A tryptophan just ahead of the two cysteines of the WCGPC motif is the landmark of this site, its broad indole ring offering a surface for nonpolar side chains. It belongs to the target, a thioredoxin family protein from Streptomyces, and the binder is a nanobody. All structures and binding effects described here are predicted by computation, and none is measured.

Target sequence: MIQVTNAEQYSTPLQTNPKVVVLFTAVWCGPCKLITPEFKRLSTAPENSTIAFAAIDVDQVPAVSEKAGIRAMPTFQTYFGGDKKGELLGADPQNLRRLVNELAGV

Starting nanobody: EVQLVESGGGLVQPGGSLRLSCAASGVTFRNVLMGWFRQAPGKGREFVATHEIVDGIGRTNYADSVKGRFTISRDNAGNSVYLQMNSLRAEDTAVYYCLFVYTLPGSPYFMIRYWGQGTQVTVSS

Folding the sequences together gives this model.
Amino acid sequence: MIQVTNAEQYSTPLQTNPKVVVLFTAVWCGPCKLITPEFKRLSTAPENSTIAFAAIDVDQVPAVSEKAGIRAMPTFQTYFGGDKKGELLGADPQNLRRLVNELAGV
Amino acid sequence: EVQLVESGGGLVQPGGSLRLSCAASGVTFRNVLMGWFRQAPGKGREFVATHEIVDGIGRTNYADSVKGRFTISRDNAGNSVYLQMNSLRAEDTAVYYCLFVYTLPGSPYFMIRYWGQGTQVTVSS
């Protein structure tokens, strides 16, 4: 799992990986803390080995979250070939698994 | 639409004090976290302090670097948060941003955030 601390660490995975899932999170965000263990579990699951998982702290790299239009946390976005495929708002493990499974099947 | 107006920044000598204020408009405060982050040149935004009200119970958190020197408070009747900064040091020099966070009723699984425009604090002899 990639920890994004600058704009290059956000853009590079999108350019070099066909499948990317991004978690937008914040240190003050209680729901983010609840869902992060599931995001980490999905990132290490063998069925998702073709997917790059990245996490970004929206306060540490505000230009990235602003460009992505992120105002709610947690937000998950999926990308295929650099193009946004999907988005999930909120700490919802079942829909997160569905979002990741949908990306895996493309 | 939430609007945040920050004030109270300025130039101060080491050991001095400043009080920052942030007024929010356009939302209710129920289940709202307010707080302060700061950004020094060449660094990302750094957590300073938060004041959260959950079901009428206030909780505060501070970065270790400011504990004992900074105090966050809120106007319960108004939409304002304050940061009392005492014993200021050169490393406290930064742009201070007001943070405003809320949840939608019935939607406890995500939070929505707004930033202020920032107020400059400069600690220099």

Numbering runs sequentially along each chain and follows no antibody scheme. At the start, target W28 is surrounded by the binder's framework residue F37 and its CDR3 residues L99, V101, M111 and R113. The CDR3 backbone also hydrogen bonds to the target backbone at M73 and A91. Each design is built on the working design, the best so far, and compared with it.

## Design 1: CDR1 and CDR3

L33F+I112F+R113L renders the binder less potent in predicted binding. Beforehand, binder L33 in CDR1 grazes target W28, and binder I112 rests on target A72. Binder R113 lies against target W28, V58 and M73 and forms a salt bridge with D59. The variant cannot be placed reliably on the target, and this design alone cannot apportion the loss.

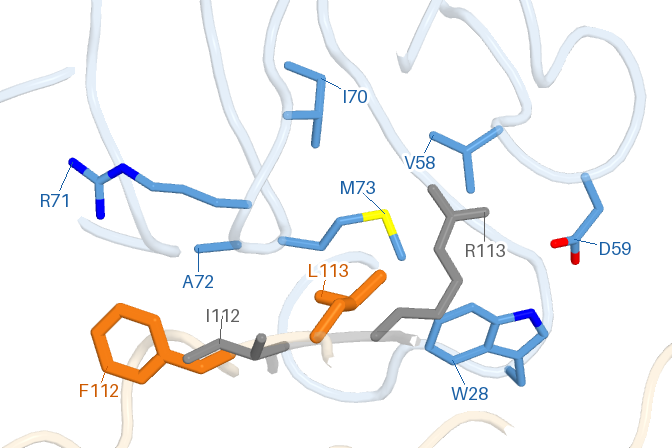
R113L and I112F near target W28, D59, A72 and M73, with old side chains gray, new ones orange and target residues blue. Each close-up shows one of several predicted models, with close polar atoms joined by dashes; some don't hold up in repeat predictions, and the text doesn't count them.

## Design 2: positions 108, 110 and 114

Note on P108M+F110W+Y114R: predicted binding goes down. Of these CDR3 residues, only F110 starts out well engaged, against target A72 and G90. Binder P108 skims target P31, and Y114 has no lasting partner. With the new arrangement uncertain, the effects of added bulk, added charge and a lost proline cannot be separated.

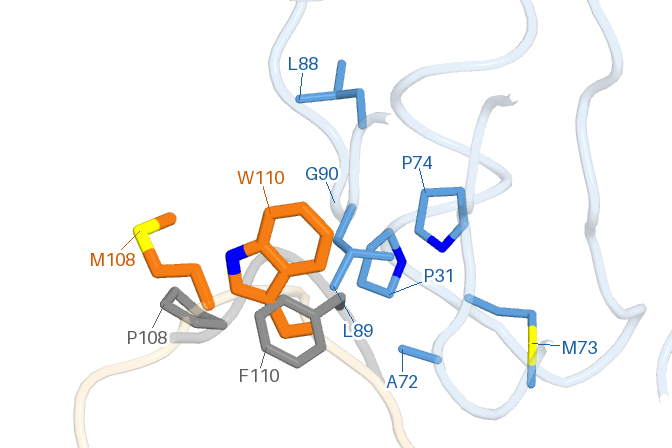
F110W and P108M, laid onto the earlier design's pose, near target P31, A72 and G90.

## Design 3: asparagine at 113

With R113N introduced, the computed affinity for the target falls. Arginine offers both a charge for target D59 and a long side chain that reaches W28, V58 and M73. No dependable pose emerges for the variant, but short, polar asparagine probably covers this largely nonpolar patch poorly.

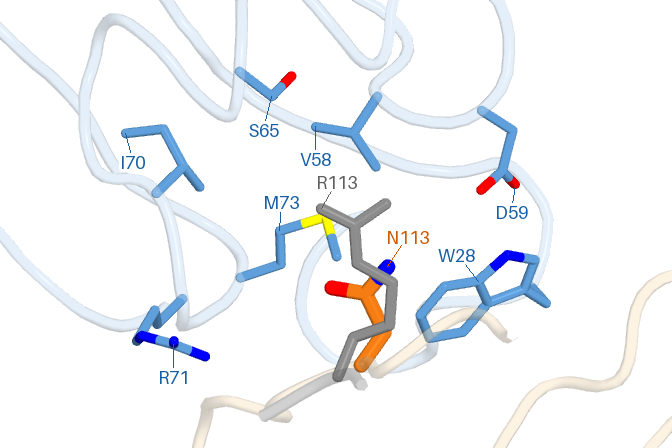
R113N among target W28, V58, D59 and M73.

## Design 4: leucine at 113

The edit is R113L alone, and the predicted hold on the target is looser. Leucine cannot keep the salt bridge to target D59, and its own contacts are unresolved. Nonpolar character by itself seems insufficient to replace what arginine supplies.

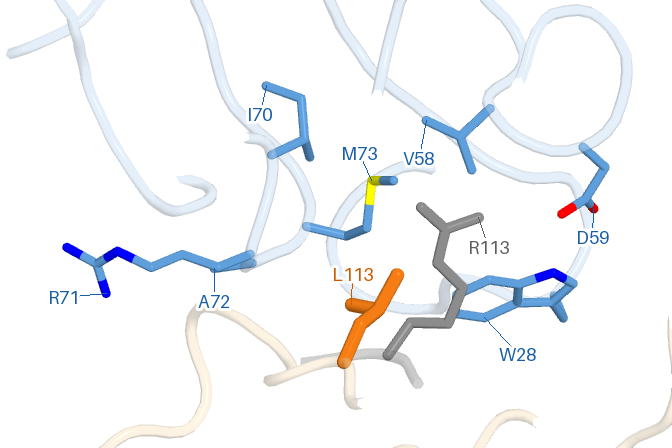
R113L beside target W28, V58, D59 and M73.

## Design 5: alanine at 99

L99A is predicted to make the binder less potent. Binder L99, at the base of CDR3, leans on target W28. Cutting it back to a methyl group plausibly leaves a gap beside the indole, though the modelled complex is too uncertain to show this. The starting nanobody remains the working design.

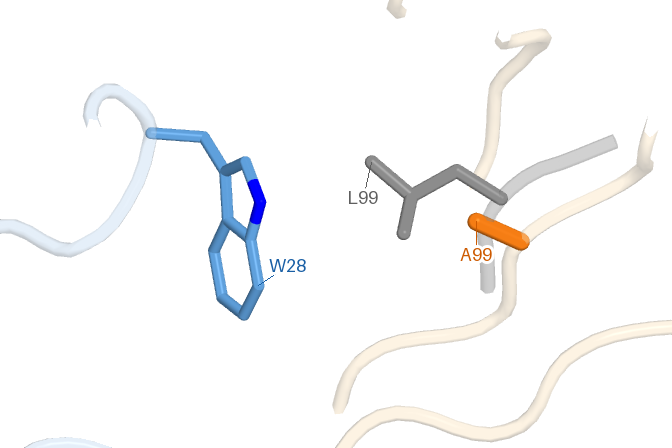
L99A next to target W28.

## Design 6: tryptophan at 109

For Y109W, predicted binding goes up. The binder's tyrosine lies over target G90 and A91, with a main-chain hydrogen bond to A91. Tryptophan keeps that bond and the packing against A91, but no longer rests on G90, so these contacts do not explain the gain. Y109W is carried into the working design.

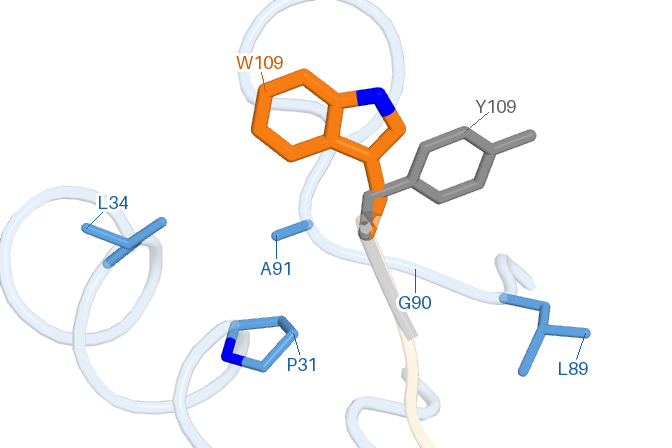
Y109W near target P31, G90 and A91.

## Design 7: methionine at 109

With W109M in place, the modelled affinity falls. A flexible chain replaces the rigid ring that rests on target A91. Methionine could in principle make the same backbone hydrogen bond, and without a trustworthy pose the cause stays open.

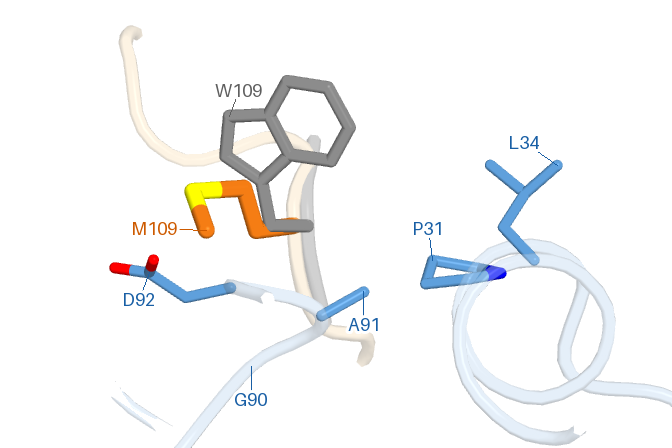
W109M near target G90, A91 and D92.

## Design 8: leucine at 101

The edit V101L leaves the predicted hold on the target far looser. Binder V101 sits against target W28, and the variant finds no well-defined placement. Leucine adds just one carbon and moves the branch point outward, so the size of the loss suggests a close fit with little spare room.

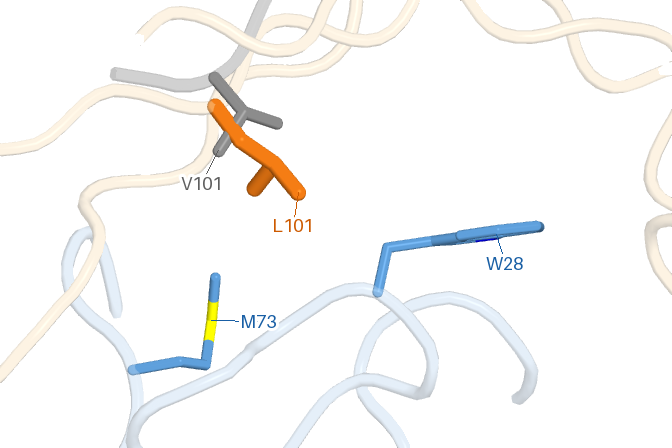
V101L beside target W28 and M73.

## Design 9: tryptophan at 112

I112W renders the nanobody a less potent binder in the prediction. In the working design, I112 only brushes target R71 and A72. A large indole may be hard to accommodate there, but its position cannot be established.

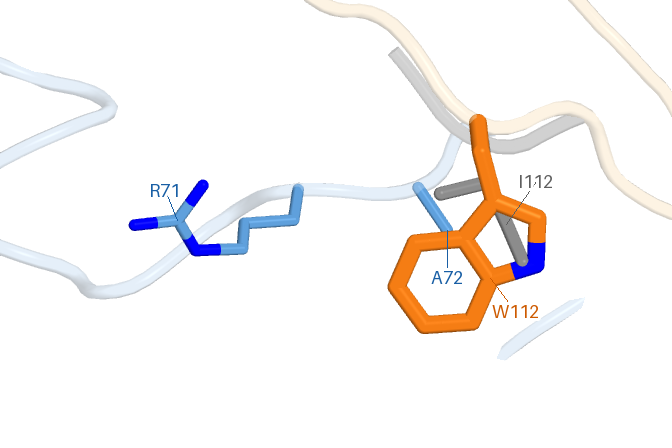
I112W alongside target R71 and A72.

## Design 10: positions 111 to 113

Note on M111L+I112A+R113H: computed binding goes down sharply. Binder M111 contacts target W28, C29 and P31 and bonds to the M73 backbone. Binder R113 now adds a backbone hydrogen bond with target R71 to its packing and salt bridge, while I112 is only lightly engaged. Altering this whole stretch plausibly disturbs the core of the interface, but no reliable structure shows which edit matters most.

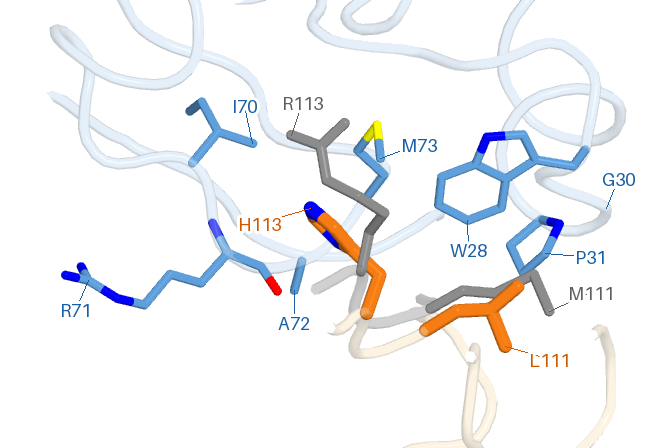
R113H and M111L among target W28, P31, R71 and M73.

## Design 11: phenylalanine at 114

With Y114F introduced, the expected affinity holds about steady. Either ring lies against target R71, which suggests that the hydroxyl contributes little. Elsewhere, binder M111 loses touch with target C29. The working design keeps Y114.

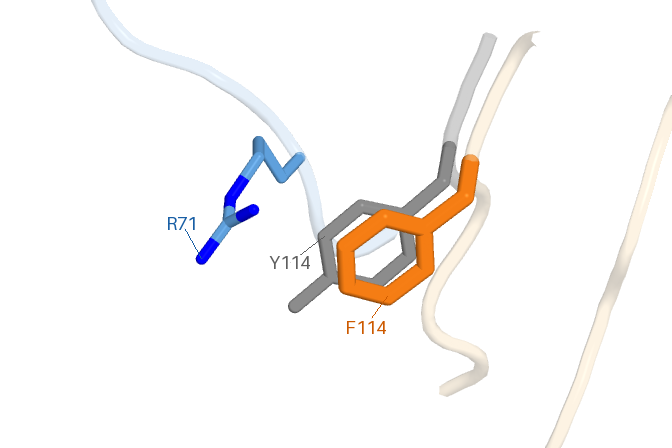
Y114F next to target R71.

## Design 12: tyrosine at 110

The edit is F110Y, and the predicted hold is neither clearly tighter nor looser. Binder F110 now rests on target L89, while tyrosine reaches A72 and G90 as well. Touching more of the target brings no evident advantage, and the edit is not kept.

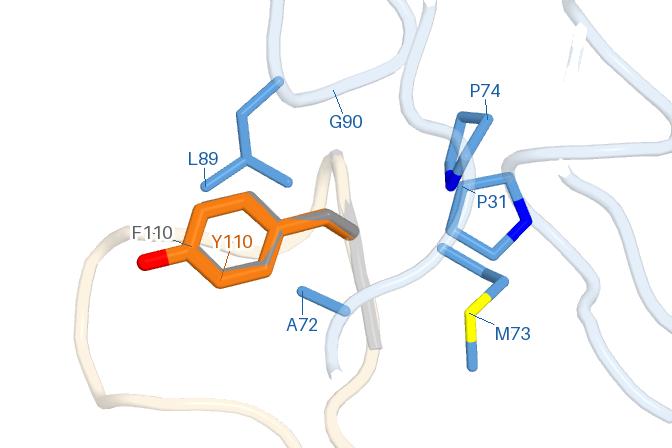
F110Y among target A72, L89 and G90.

## Design 13: tryptophan at 110

F110W is expected to render the binder less potent. The phenyl ring against target L89 gives way to a fused ring system whose placement is uncertain. Since tyrosine is tolerated and both designs containing W110 fare worse, this spot appears to suit a single ring.

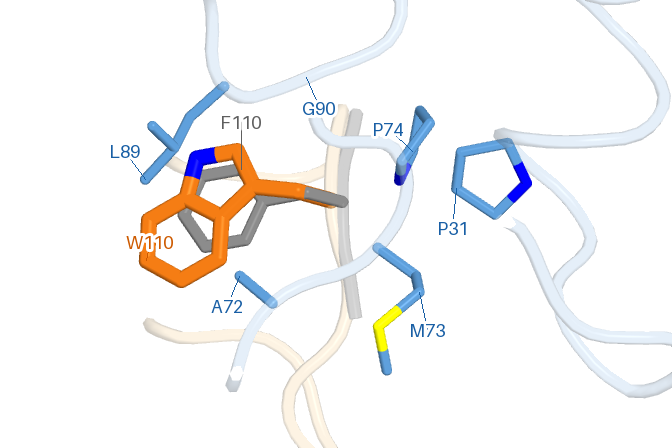
F110W near target A72, P74, L89 and G90.

## Design 14: phenylalanine at 113

For R113F, predicted binding goes up by a large margin. The binder gives up its salt bridge to target D59 but keeps its contacts with W28, V58 and M73 and its backbone hydrogen bond to R71. Phenylalanine also packs against target I70, R71 and A72.

A flat, nonpolar ring apparently fills this pocket better than arginine, asparagine or leucine. A salt bridge can be worth less than it looks, because both charges must shed water to form it. R113F joins Y109W in the working design.

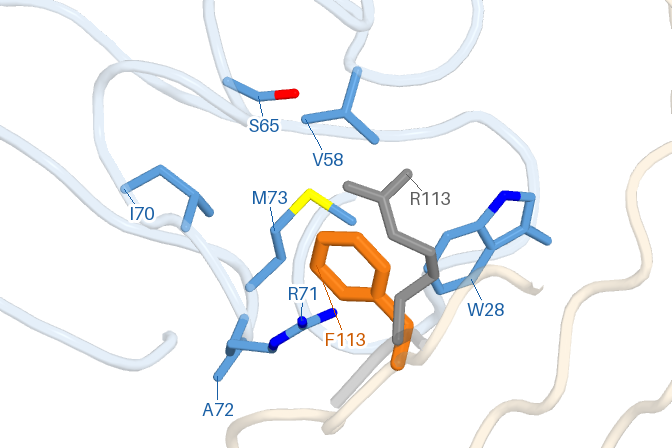
R113F among target W28, V58, I70, R71, A72 and M73.

## Design 15: phenylalanine at 99

With L99F introduced, the computed affinity falls steeply. Leucine fits against target W28, whereas the variant has no credible pose. Alanine is also unfavorable here, so the position seems to need a particular size and shape, with phenylalanine probably crowding the indole.

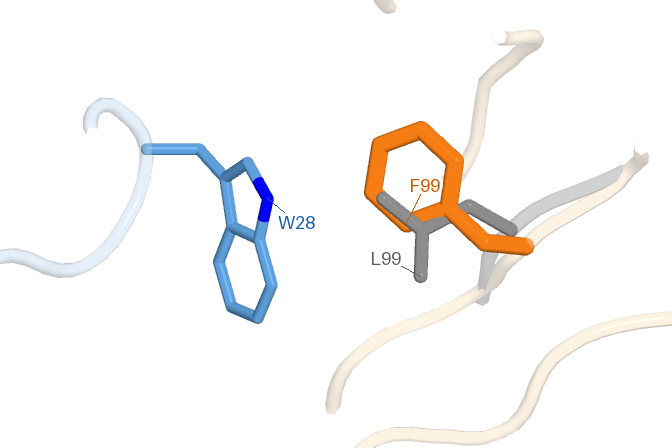
L99F beside target W28.

## Design 16: positions 108, 109 and 113

The edits are P108I+W109L+F113Y, and the modelled hold on the target is looser. Binder I108, like the proline, only grazes target P31. Binder L109 keeps the backbone bond to target A91 but loses the contact that W109 now makes with target G90. Binder Y113 gains a hydrogen bond to the backbone of target I70 and loses contact with V58. Burying a hydroxyl may cost more than that bond returns, although no edit is isolated. None is kept.

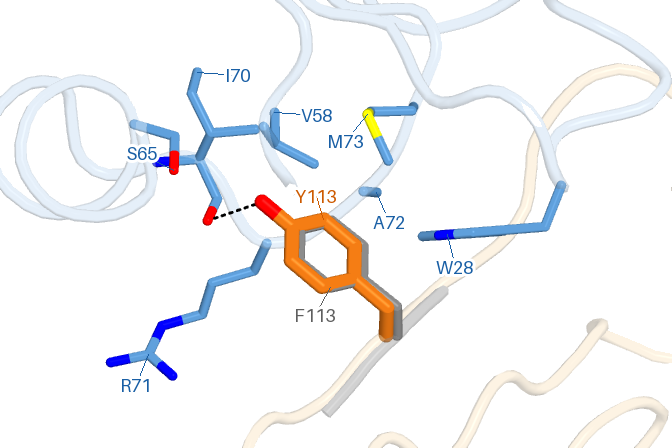
F113Y among target W28, V58, I70 and M73.

## Design 17: positions 107, 109 and 111

S107Y+W109G+M111V renders the binder more potent in predicted binding. Binder position 107 makes no persistent contact before or after. Binder G109 gives up the packing against target G90 but retains the hydrogen bond to A91, which needs no side chain. Binder V111, like methionine, touches target C29 and P31 and bonds to the M73 backbone.

In the framework, binder F37 gains contact with target W28, and binder R45 gains a backbone hydrogen bond with target D59. Binder F113 and W115 lose contact with target V58 and D59, respectively. The nanobody may be settling differently, perhaps helped by valine's preference for an extended backbone, but the gain belongs to the edits as a group. All three are carried forward.

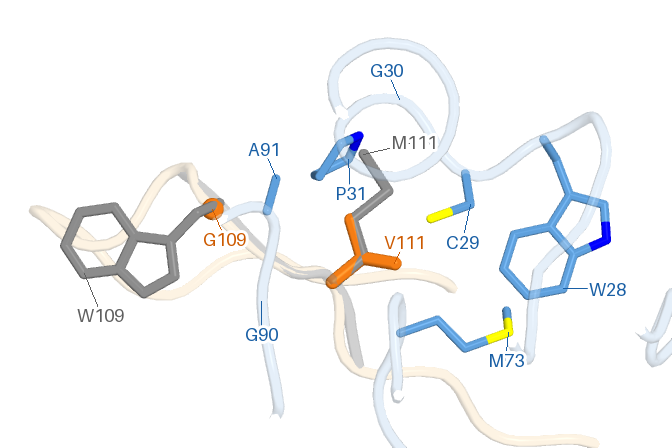
M111V and W109G near target C29, P31, M73, G90 and A91.

## Design 18: glycine at 113

Note on F113G: predicted binding goes down markedly. The backbone hydrogen bond to target R71 survives, but the packing against W28 and I70 through M73 disappears. Binder F110 shifts from target L89 to A72 and G90, and binder V111 reaches target W28. These adjustments do not compensate, which points to the ring as a major anchor. F113 stays.

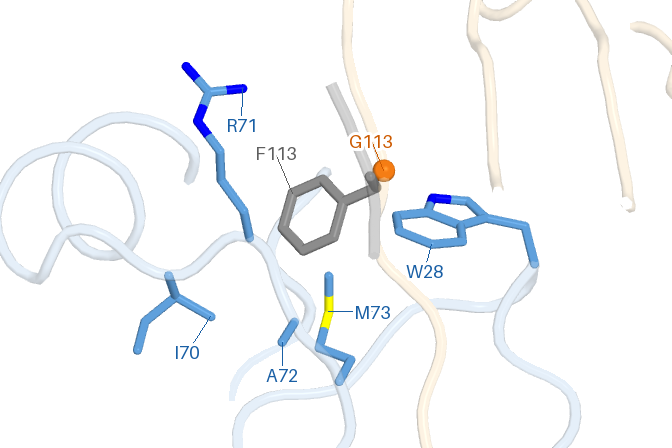
F113G among target W28, I70, R71, A72 and M73.

## The resulting nanobody

Design 17 is the best overall and is predicted to bind far better than the start, from which it differs by S107Y+Y109G+M111V+R113F.

Final sequence: EVQLVESGGGLVQPGGSLRLSCAASGVTFRNVLMGWFRQAPGKGREFVATHEIVDGIGRTNYADSVKGRFTISRDNAGNSVYLQMNSLRAEDTAVYYCLFVYTLPGYPGFVIFYWGQGTQVTVSS

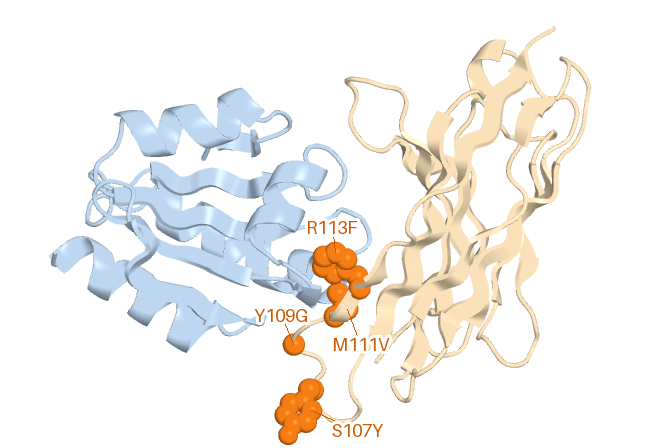
The whole final complex, with the target pale blue, the binder pale orange and side chains that differ from the start as orange spheres.

The predictions favor a close, nonpolar fit around target W28. Binder position 113 does best with phenylalanine, spanning W28 and the target's I70 to M73 stretch, while binder L99, V101 and F37 complete the setting around the indole. Backbone hydrogen bonds from binder positions 109, 111 and 113 align CDR3 with target A91, M73 and R71. Framework R45 adds contacts with target D59 and P62 and a salt bridge to E66.

Position 110 suits a single aromatic ring near target L89. Valine at 111 and glycine at 109 are favored in combination with tyrosine at 107, though none is tested alone. The predictions argue against shrinking or enlarging L99, lengthening V101, placing tryptophan at 110 or 112, and giving position 113 a small, polar or merely aliphatic residue.